The starting design is a 67-residue minibinder that lays its first strand alongside a strand of its target, a bacterial dTTP/UTP pyrophosphatase. All structures and outcomes described here are computed predictions, plausible but not verified by measurement.

Target sequence: MTKPLILASQSPRRKELLDLLQLPYSIIVSEVEEKLNRNFSPEENVQWLAKQKAKAVADLHPHAIVIGADTMVCLDGECLGKPQDQEEAASMLRRLSGRSHSVITAVSIQAENHSETFYDKTEVAFWSLSEEEIWTYIETKEPMDKAGAYGIQGRGALFVKKIDGDYYSVMGLPISKTMRALRHFDIRA

Starting design: GRRRWFTLFYRVRPDKRRPGKYRIEYELEIYEVDDDGDDDDEDQEAEFRRNLAAAFQIADELARHYQ

Computed backbone of the complex, before any changes:
């Protein structure tokens, strides 16, 4: 009997990506404090957060396989969180304008007797953005729930010049790596 | 044959009628595709039913947690 699969994320984008596996799963989220360790690299922090999100749900459902994830946008060694308001969103977009930045998505898969945590790091280059482009995008409200104040899938796609890596990881889940890791938990698409 | 799978959403919400209590809402989405594989429809249905039963065991665990 296959263990139940749980996605510990309310991200509609992660749901859309996981749906590609065409496997049954549940969506269950527990609150997790998103506190970064300043002594850790961005890669270590994003993996730790993904692990905490998965663990919070896995502790309640010991017979399930739980997927947690976290995404960070990093520029000049600094990780950009979700903007607190529209002015901060504009500030983040100005900083990203005309430059390349890293998007790091970590995935943690946890079961009763096995866990696996990994990440993907993708480079994203932006066009130079005018103030009009920035504020038109902010008016959509798309930026407000996304690290770095943008999402590659929606209208933020208009800012992206090129990527070097995995588009789906930038979107929120490195789905091909995730599918292959799930094989270690006897889950096959 | 045809293959089915599902996504089961859980939403834990404050119960407006009973302050400090919670209610659990769920939403089941069922998907179906033509499967070019060799599995027959009876095996596919049995697997779907087993997976659904396992998912509702998760619902019972969640309900006990939020009693």
């Amino acid at each position: 009997m296959t263990k139940p699969l749980i996605l510990a994320s309310q991200s509609p984008r992660r749901k859309e990506l996981l749906d590609l596996l065409q496997l049954p799963y549940s969506i269950i989220v527990s609150e997790v404090e998103e506190k970064l360790n300043r002594n850790f690299s961005p890669e270590e922090n994003v993996q730790w957060l993904a692990k905490q999100k998965a663990k919070a749900v896995a502790d309640l459902h010991p017979h399930a396989i739980v997927i947690g994830a976290d995404t960070m946008v990093c520029l000049d060694g600094e990780c950009l969180g979700k903007p607190q308001d529209q002015e901060e969103a504009a500030s983040m977009l100005r900083r990203l304008s005309g430059r390349s930045h890293s998007v790091i998505t970590a995935v943690s898969i946890q079961a009763e007797n096995h866990s696996e945590t990994f990440y993907d790091k993708t480079e994203v280059a932006f066009w130079s953005l005018s103030e009009e482009e920035i504020w038109t995008y902010i008016e959509t409200k798309e930026p407000m729930d996304k690290a770095g104040a943008y999402g590659i899938q929606g209208r933020g796609a208009l800012f992206v010049k090129k990527i070097d890596g995995d588009y789906y990881s930038v979107m929120g889940l490195p789905i091909s790596k995730t599918m292959r890791a799930l094989r270690h938990f006897d889950i096959r698409a | 044959g045809r293959r089915r799978w599902f996504t089961l959403f859980y939403r834990v919400r404050p119960d407006k009628r009973r302050p400090g209590k919670y209610r659990i809402e769920y939403e089941l989405e069922i998907y179906e595709v033509d499967d070019d594989g060799d599995d027959d429809d009876e095996d596919q249905e049995a697997e779907f039913r087993r997976n659904l039963a396992a998912a509702f065991q998760i619902a019972d665990e969640l309900a006990r947690h939020y009693q």

The backbones of binder Phe6, Leu8 and Tyr10 form hydrogen bonds with those of target Tyr25 and Ile27. Side chains from binder Trp5 through Tyr10 cover the target from Gln22 to Ile28, and binder Arg3 hydrogen-bonds to target Gln22. From the binder's second strand, Glu29 makes a salt bridge with target Lys15. The binder's helix adds another patch: its Ile58 sits against target Pro4, Ile6 and His61, its Glu61 hydrogen-bonds to that histidine, and its His65 rests on target Leu60. Each trial alters the best design so far, called the baseline, and is judged against it.

In trial 1, I58R is predicted to make the binder less sticky toward the target. Binder Ile58 fits a branched hydrocarbon against target Pro4, Ile6 and His61, whereas the arginine variant has no reliable placement. A long, charged side chain is probably a poor match for this largely nonpolar patch. The starting design remains the baseline.

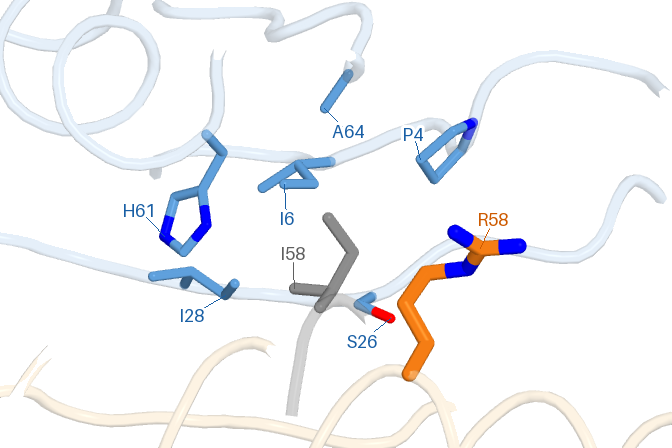
I58R is shown with the old side chain in gray, the new one in orange, and target Pro4, Ile6 and His61 among the residues in blue. Dashes in these pictures mark polar contacts in a single prediction; only those that persist from model to model count as bonds in the text.

In trial 2, the computed effect of Q57S on binding is about neutral. Neither glutamine nor serine keeps a lasting contact with the target from this spot on the binder's helix. Successive helical residues point in different directions, so the neighbor of an interface residue can have little to do. The change is not kept.

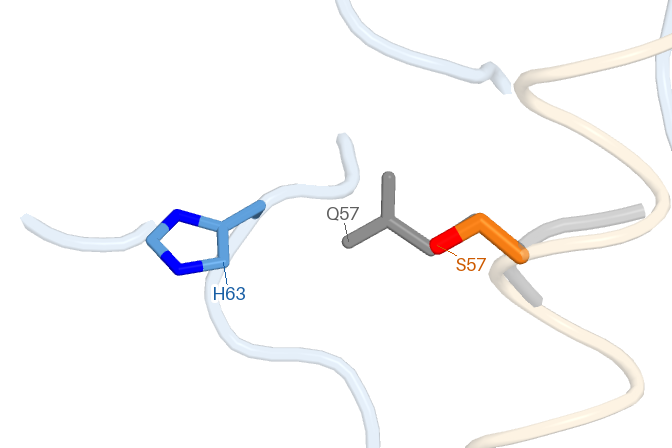
Q57S is shown with target His63.

Trial 3, W5L+F9I, is expected to come out ahead of the baseline. On the binder's first strand, Leu5 keeps the tryptophan's contacts with target Gln22 and Leu23 but gives up Pro24, while Ile9 meets target Lys15 and Ile27 as the phenylalanine does. Elsewhere, binder Val33 now reaches target Gln22, and binder Arg3 loses a hydrogen bond to that residue while retaining the bond to its backbone. Smaller aliphatic side chains may let the sheet settle more comfortably, although neither change can be credited alone. Both enter the baseline.

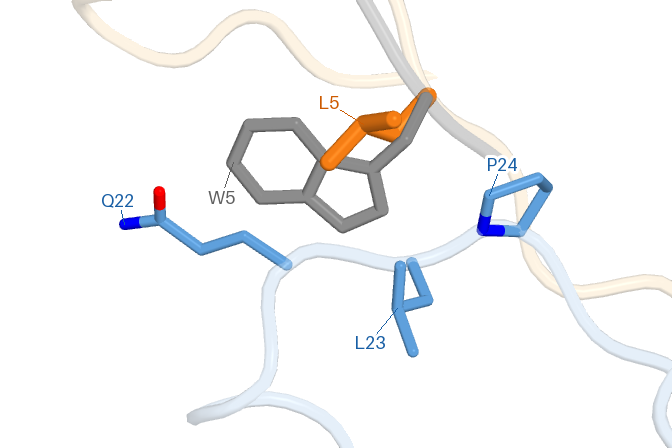
W5L is shown beside target Gln22, Leu23 and Pro24.

In the modelled complex for trial 4, the V33R+R50K variant binds far less favorably than the baseline. Binder Val33, on the second strand, touches target Gln22, while binder Arg50, on the helix, has no stable partner on the target in this baseline. The variant cannot be positioned with confidence. Suspicion falls on the bulky, charged replacement for valine, but the two changes are not separated, and both are dropped.

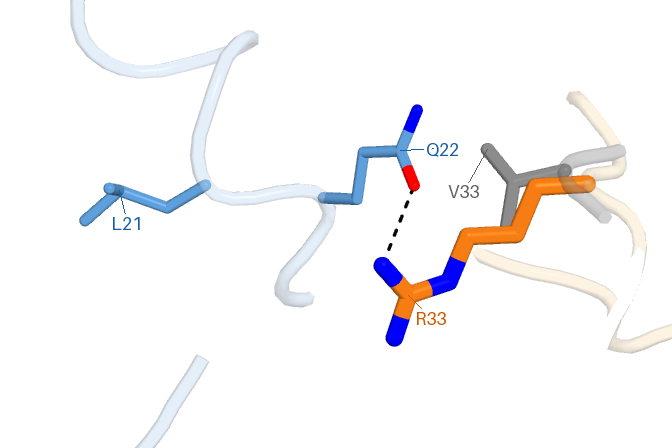
V33R is shown near target Leu21 and Gln22.

For the F6Y variant of trial 5, the interface is predicted to bind worse. Binder Phe6 lies against target Pro24 and pairs its backbone with target Tyr25. Tyrosine preserves both interactions and adds packing against Tyr25, so the contacts do not explain the loss. One possibility is that the added hydroxyl sheds water without finding a partner. Phe6 stays.

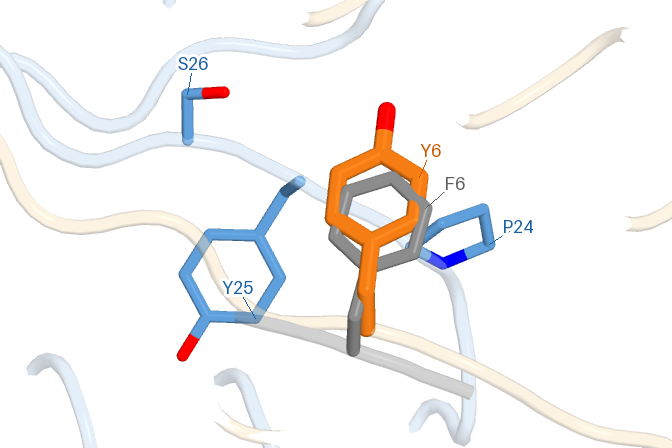
F6Y is shown alongside target Pro24, Tyr25 and Ser26.

In trial 6, Y10I renders the modelled binder stickier toward the target. Binder Tyr10 touches target Ser26 and Ile28 and shares a backbone hydrogen bond with Ile27. Isoleucine lets go of Ser26, keeps the rest and adds a backbone hydrogen bond to target Val29. Side chains that branch at the beta carbon favor an extended backbone, which may help the strands pair farther along while a compact nonpolar group covers Ile28. Y10I joins the baseline.

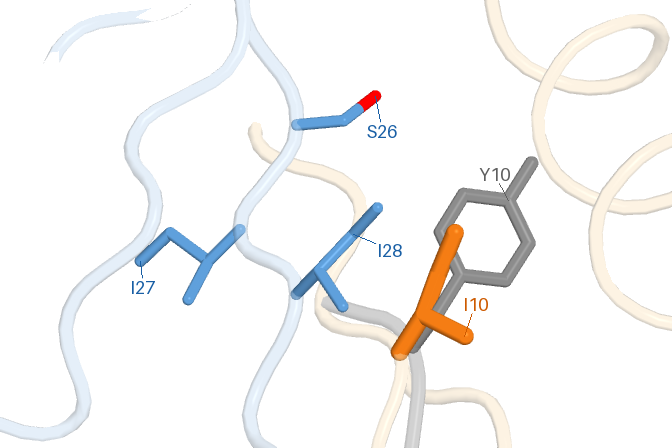
Y10I is shown against target Ser26, Ile27 and Ile28.

In trial 7, the predicted effect of E61S is a large reduction in binding. Binder Glu61 reaches from the helix to hydrogen-bond with target His61, and with serine there no dependable arrangement of the complex emerges. Serine can form hydrogen bonds too, but it is probably too short to span this gap, and it lacks the negative charge. The baseline keeps Glu61.

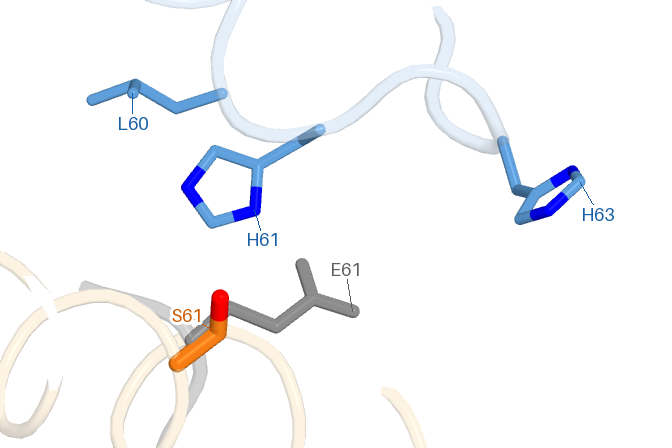
E61S is shown with target Leu60, His61 and His63.

Trial 8, V12I, is expected to fall far behind the baseline. In the baseline, binder Val12 continues the strand pairing through a backbone hydrogen bond to target Val29 and touches Ser30. The isoleucine variant's position on the target is uncertain. There may be little room for an extra carbon, though the contacts alone do not account for so large a loss. Val12 is retained.

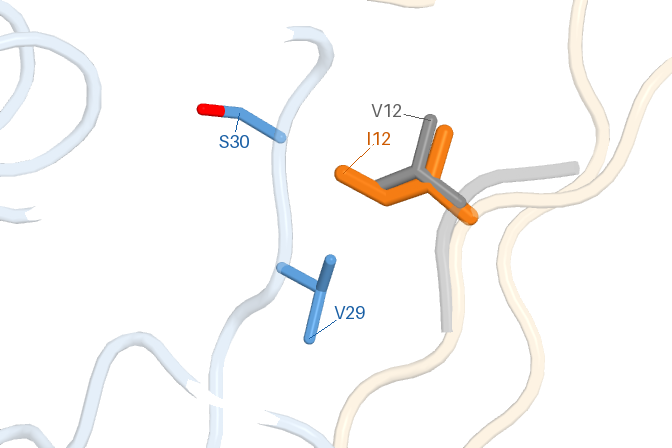
V12I is shown next to target Val29 and Ser30.

Modelled with the target in trial 9, the I10W variant binds far less favorably. Binder Trp10 still packs against target Ile28 and holds the backbone hydrogen bond to Ile27, but the bond that Ile10 makes to target Val29 disappears. Tyrosine lacks that bond as well, suggesting that large aromatic rings hinder close pairing at this end of the strand. Ile10 remains.

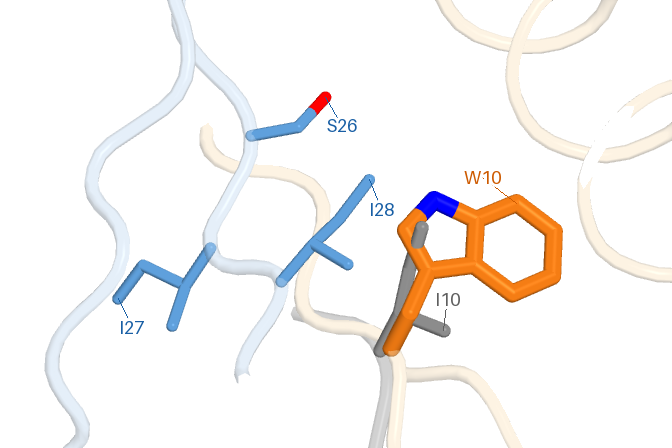
I10W is shown beside target Ser26, Ile27 and Ile28.

For the E61V variant of trial 10, computed binding is much worse. Valine's side chain cannot replace the hydrogen bond from binder Glu61 to target His61, and the variant finds no convincing fit. Since a small polar residue and a small nonpolar one both do badly, the likely requirement is glutamate's reach together with its carboxylate. The change is discarded.

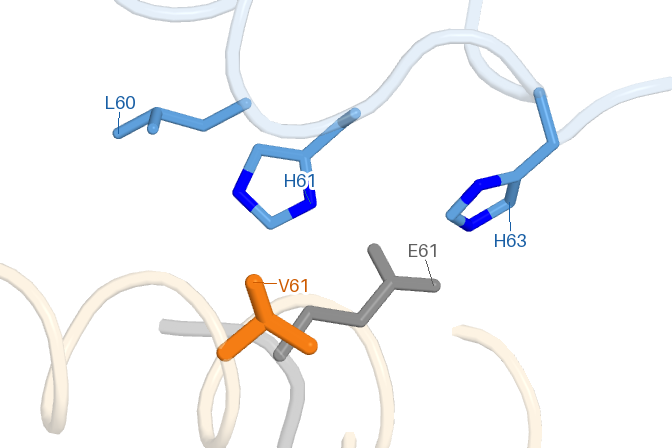
E61V is shown near target Leu60, His61 and His63.

In trial 11, R3E is predicted to leave the binder far less sticky. Binder Arg3 hydrogen-bonds to the backbone of target Gln22 at the beginning of the paired strands, and the glutamate variant has no well-defined placement. Arginine can donate a hydrogen bond to a backbone carbonyl, whereas charged glutamate can only accept one, so the change may release this end of the strand. The reversed charge could also contribute. Arg3 stays.

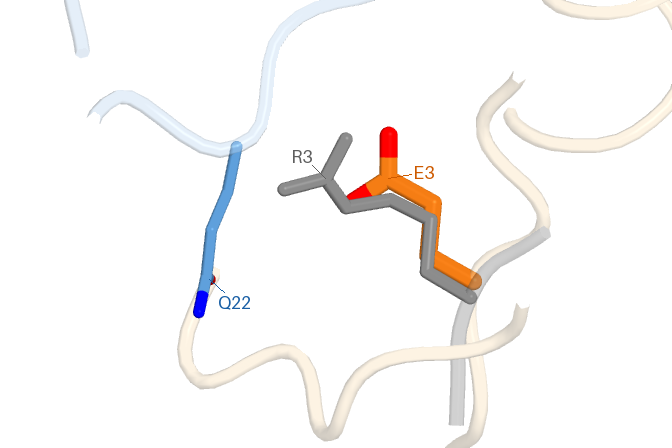
R3E is shown with target Gln22.

In trial 12, the computed effect of L5Y+H65R is a steep drop in binding. Binder Leu5 contacts target Gln22 and Leu23, and binder His65 contacts target Leu60, but the variant's placement is too doubtful to assign new contacts. Tyrosine may crowd the first site, or arginine may suit the nonpolar leucine at the second poorly. Either or both could be responsible, and neither is carried forward.

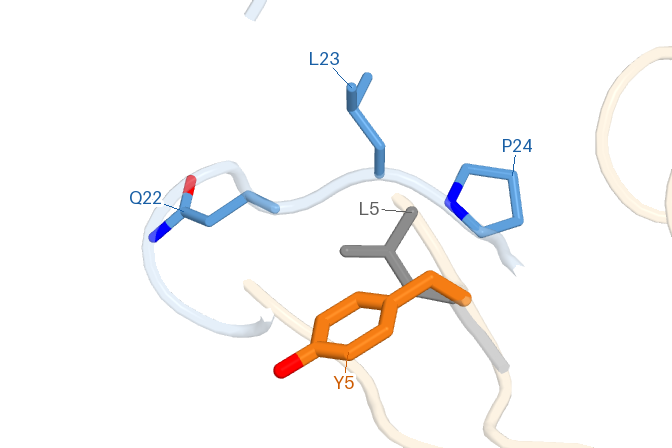
L5Y is shown near target Gln22, Leu23 and Pro24, with the variant superimposed on the baseline's pose.

Trial 13, E29Q, is expected to trail the baseline by a wide margin. Binder Glu29 forms a salt bridge with target Lys15, and the glutamine variant cannot be reliably located on the target. Glutamine has nearly the same size and shape but no charge, which makes this a fairly clean argument that the charge matters. The baseline is unchanged.

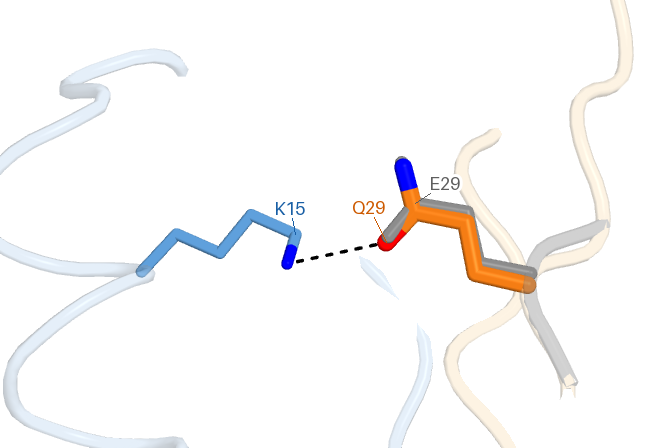
E29Q is shown opposite target Lys15.

In the modelled complex for trial 14, the L62F variant binds much less favorably. In the baseline, binder Leu62 touches target Ile28. Phenylalanine keeps that contact and also reaches target Leu60 and His61, but binder Ile58 loses target Ile6, and binder Glu61 loses its hydrogen bond to target His61. The ring seems to gain its own contacts by displacing its neighbors on the helix, a reason to look beyond the altered residue. The change is set aside.

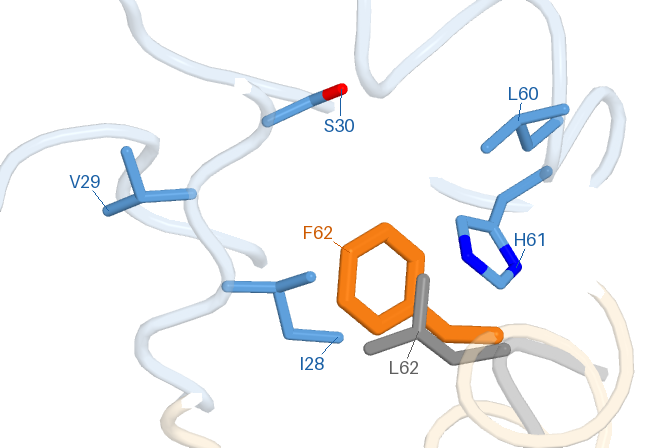
L62F is shown among target Ile28, Val29, Ser30, Leu60 and His61.

For the L8I+V33S variant of trial 15, the interface is predicted to bind far worse. Binder Leu8 occupies the middle of the strand pairing, bonding to the backbones of target Tyr25 and Ile27 and lying against Ser26, while binder Val33 touches target Gln22. The variant yields no trustworthy structure of the complex. Moving the branch point at position 8 could disturb the packing, and serine offers less nonpolar surface than valine, but their effects cannot be told apart. Neither is kept.

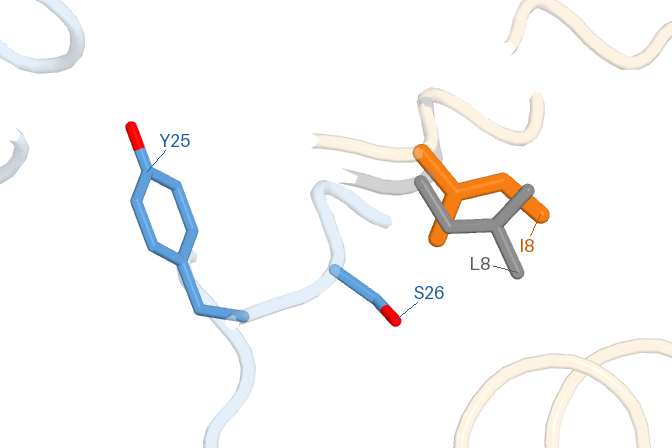
L8I is shown alongside target Tyr25 and Ser26.

In trial 16, I10R makes the modelled binder much less sticky. Binder Ile10 covers target Ile28 and pairs with the backbones of Ile27 and Val29, while the arginine variant settles into no clear position. A long, charged side chain probably suits this nonpolar contact poorly. Together with tyrosine and tryptophan, it points to a preference for something compact and aliphatic. Ile10 stays in the baseline.

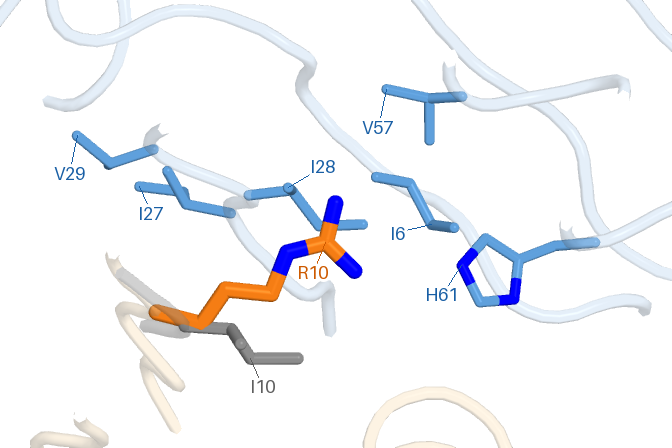
I10R is shown with target residues including Ile6, Ile28, Val57 and His61, with the variant superimposed on the baseline's pose.

In trial 17, the predicted effect of L62V on binding is an improvement. Leucine and valine at this binder position both touch target Ile28, so the contacts do not reveal why. Given the disruption caused by phenylalanine, a reasonable inference is that space is tight and a smaller side chain lets the helix seat more easily. L62V is carried into the baseline.

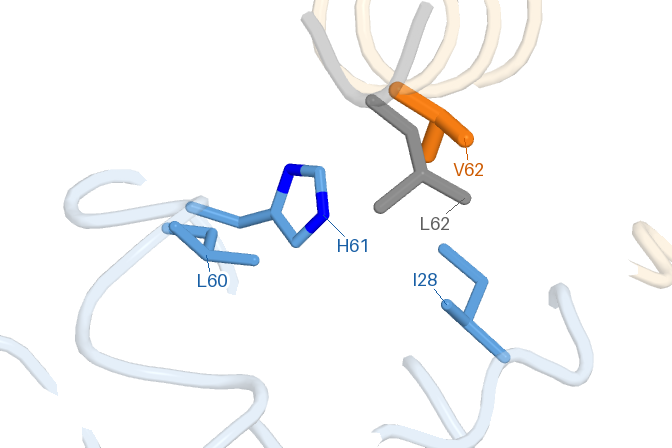
L62V is shown beside target Ile28, Leu60 and His61.

Trial 18, Q44D, is expected to come out roughly level with the baseline. Neither glutamine nor aspartate at this position on the binder's helix makes a persistent contact with the target, so the new charge appears to have little to act on. The change is not adopted.

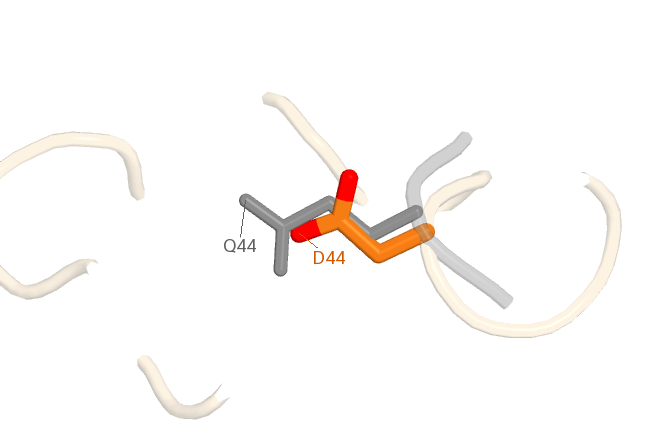
Q44D is shown with no target residue close enough to be drawn.

The best design overall is W5L+F9I+Y10I+L62V. It is predicted to bind far better than the start, and its interface is modelled with confidence.

Final design: GRRRLFTLIIRVRPDKRRPGKYRIEYELEIYEVDDDGDDDDEDQEAEFRRNLAAAFQIADEVARHYQ

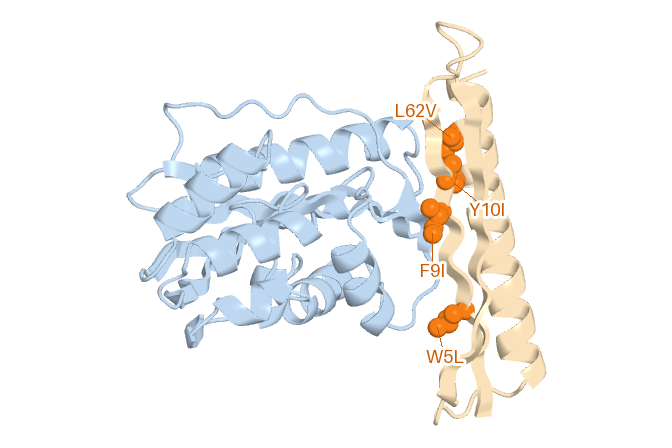
The whole final complex is shown with the target in pale blue, the binder in pale orange, and the side chains that differ from the start as orange spheres.

The predictions favor a binder whose strand pairs with target Tyr25 and Ile27 through binder positions 6, 8 and 10. Phenylalanine is preferred to tyrosine at 6, leucine is retained at 8, and isoleucine is the best residue tried at 10, against target Ile28. Its extra backbone bond to target Val29 does not persist in the final model, so compact shape may matter more than that bond. Binder Leu5 and Ile9 are favored as a pair over the aromatic residues they replace, and valine is preferred to isoleucine at 12. On the binder's helix, the favored side chains are again nonpolar and modest in size: Ile58 against target Pro4, Ile6 and His61, and Val62 against target Ile28.

Around this packing, the predictions favor keeping specific polar partners: binder Arg3 for the backbone of target Gln22, negatively charged binder Glu29 for target Lys15, and the long reach of binder Glu61 for target His61. They disfavor removing those groups, placing arginine at binder positions 10 or 58, and putting aromatic rings at 10 or 62, even when a ring touches more of the target. The changes tried at binder positions 44 and 57, which lack steady contact with the target, make little predicted difference.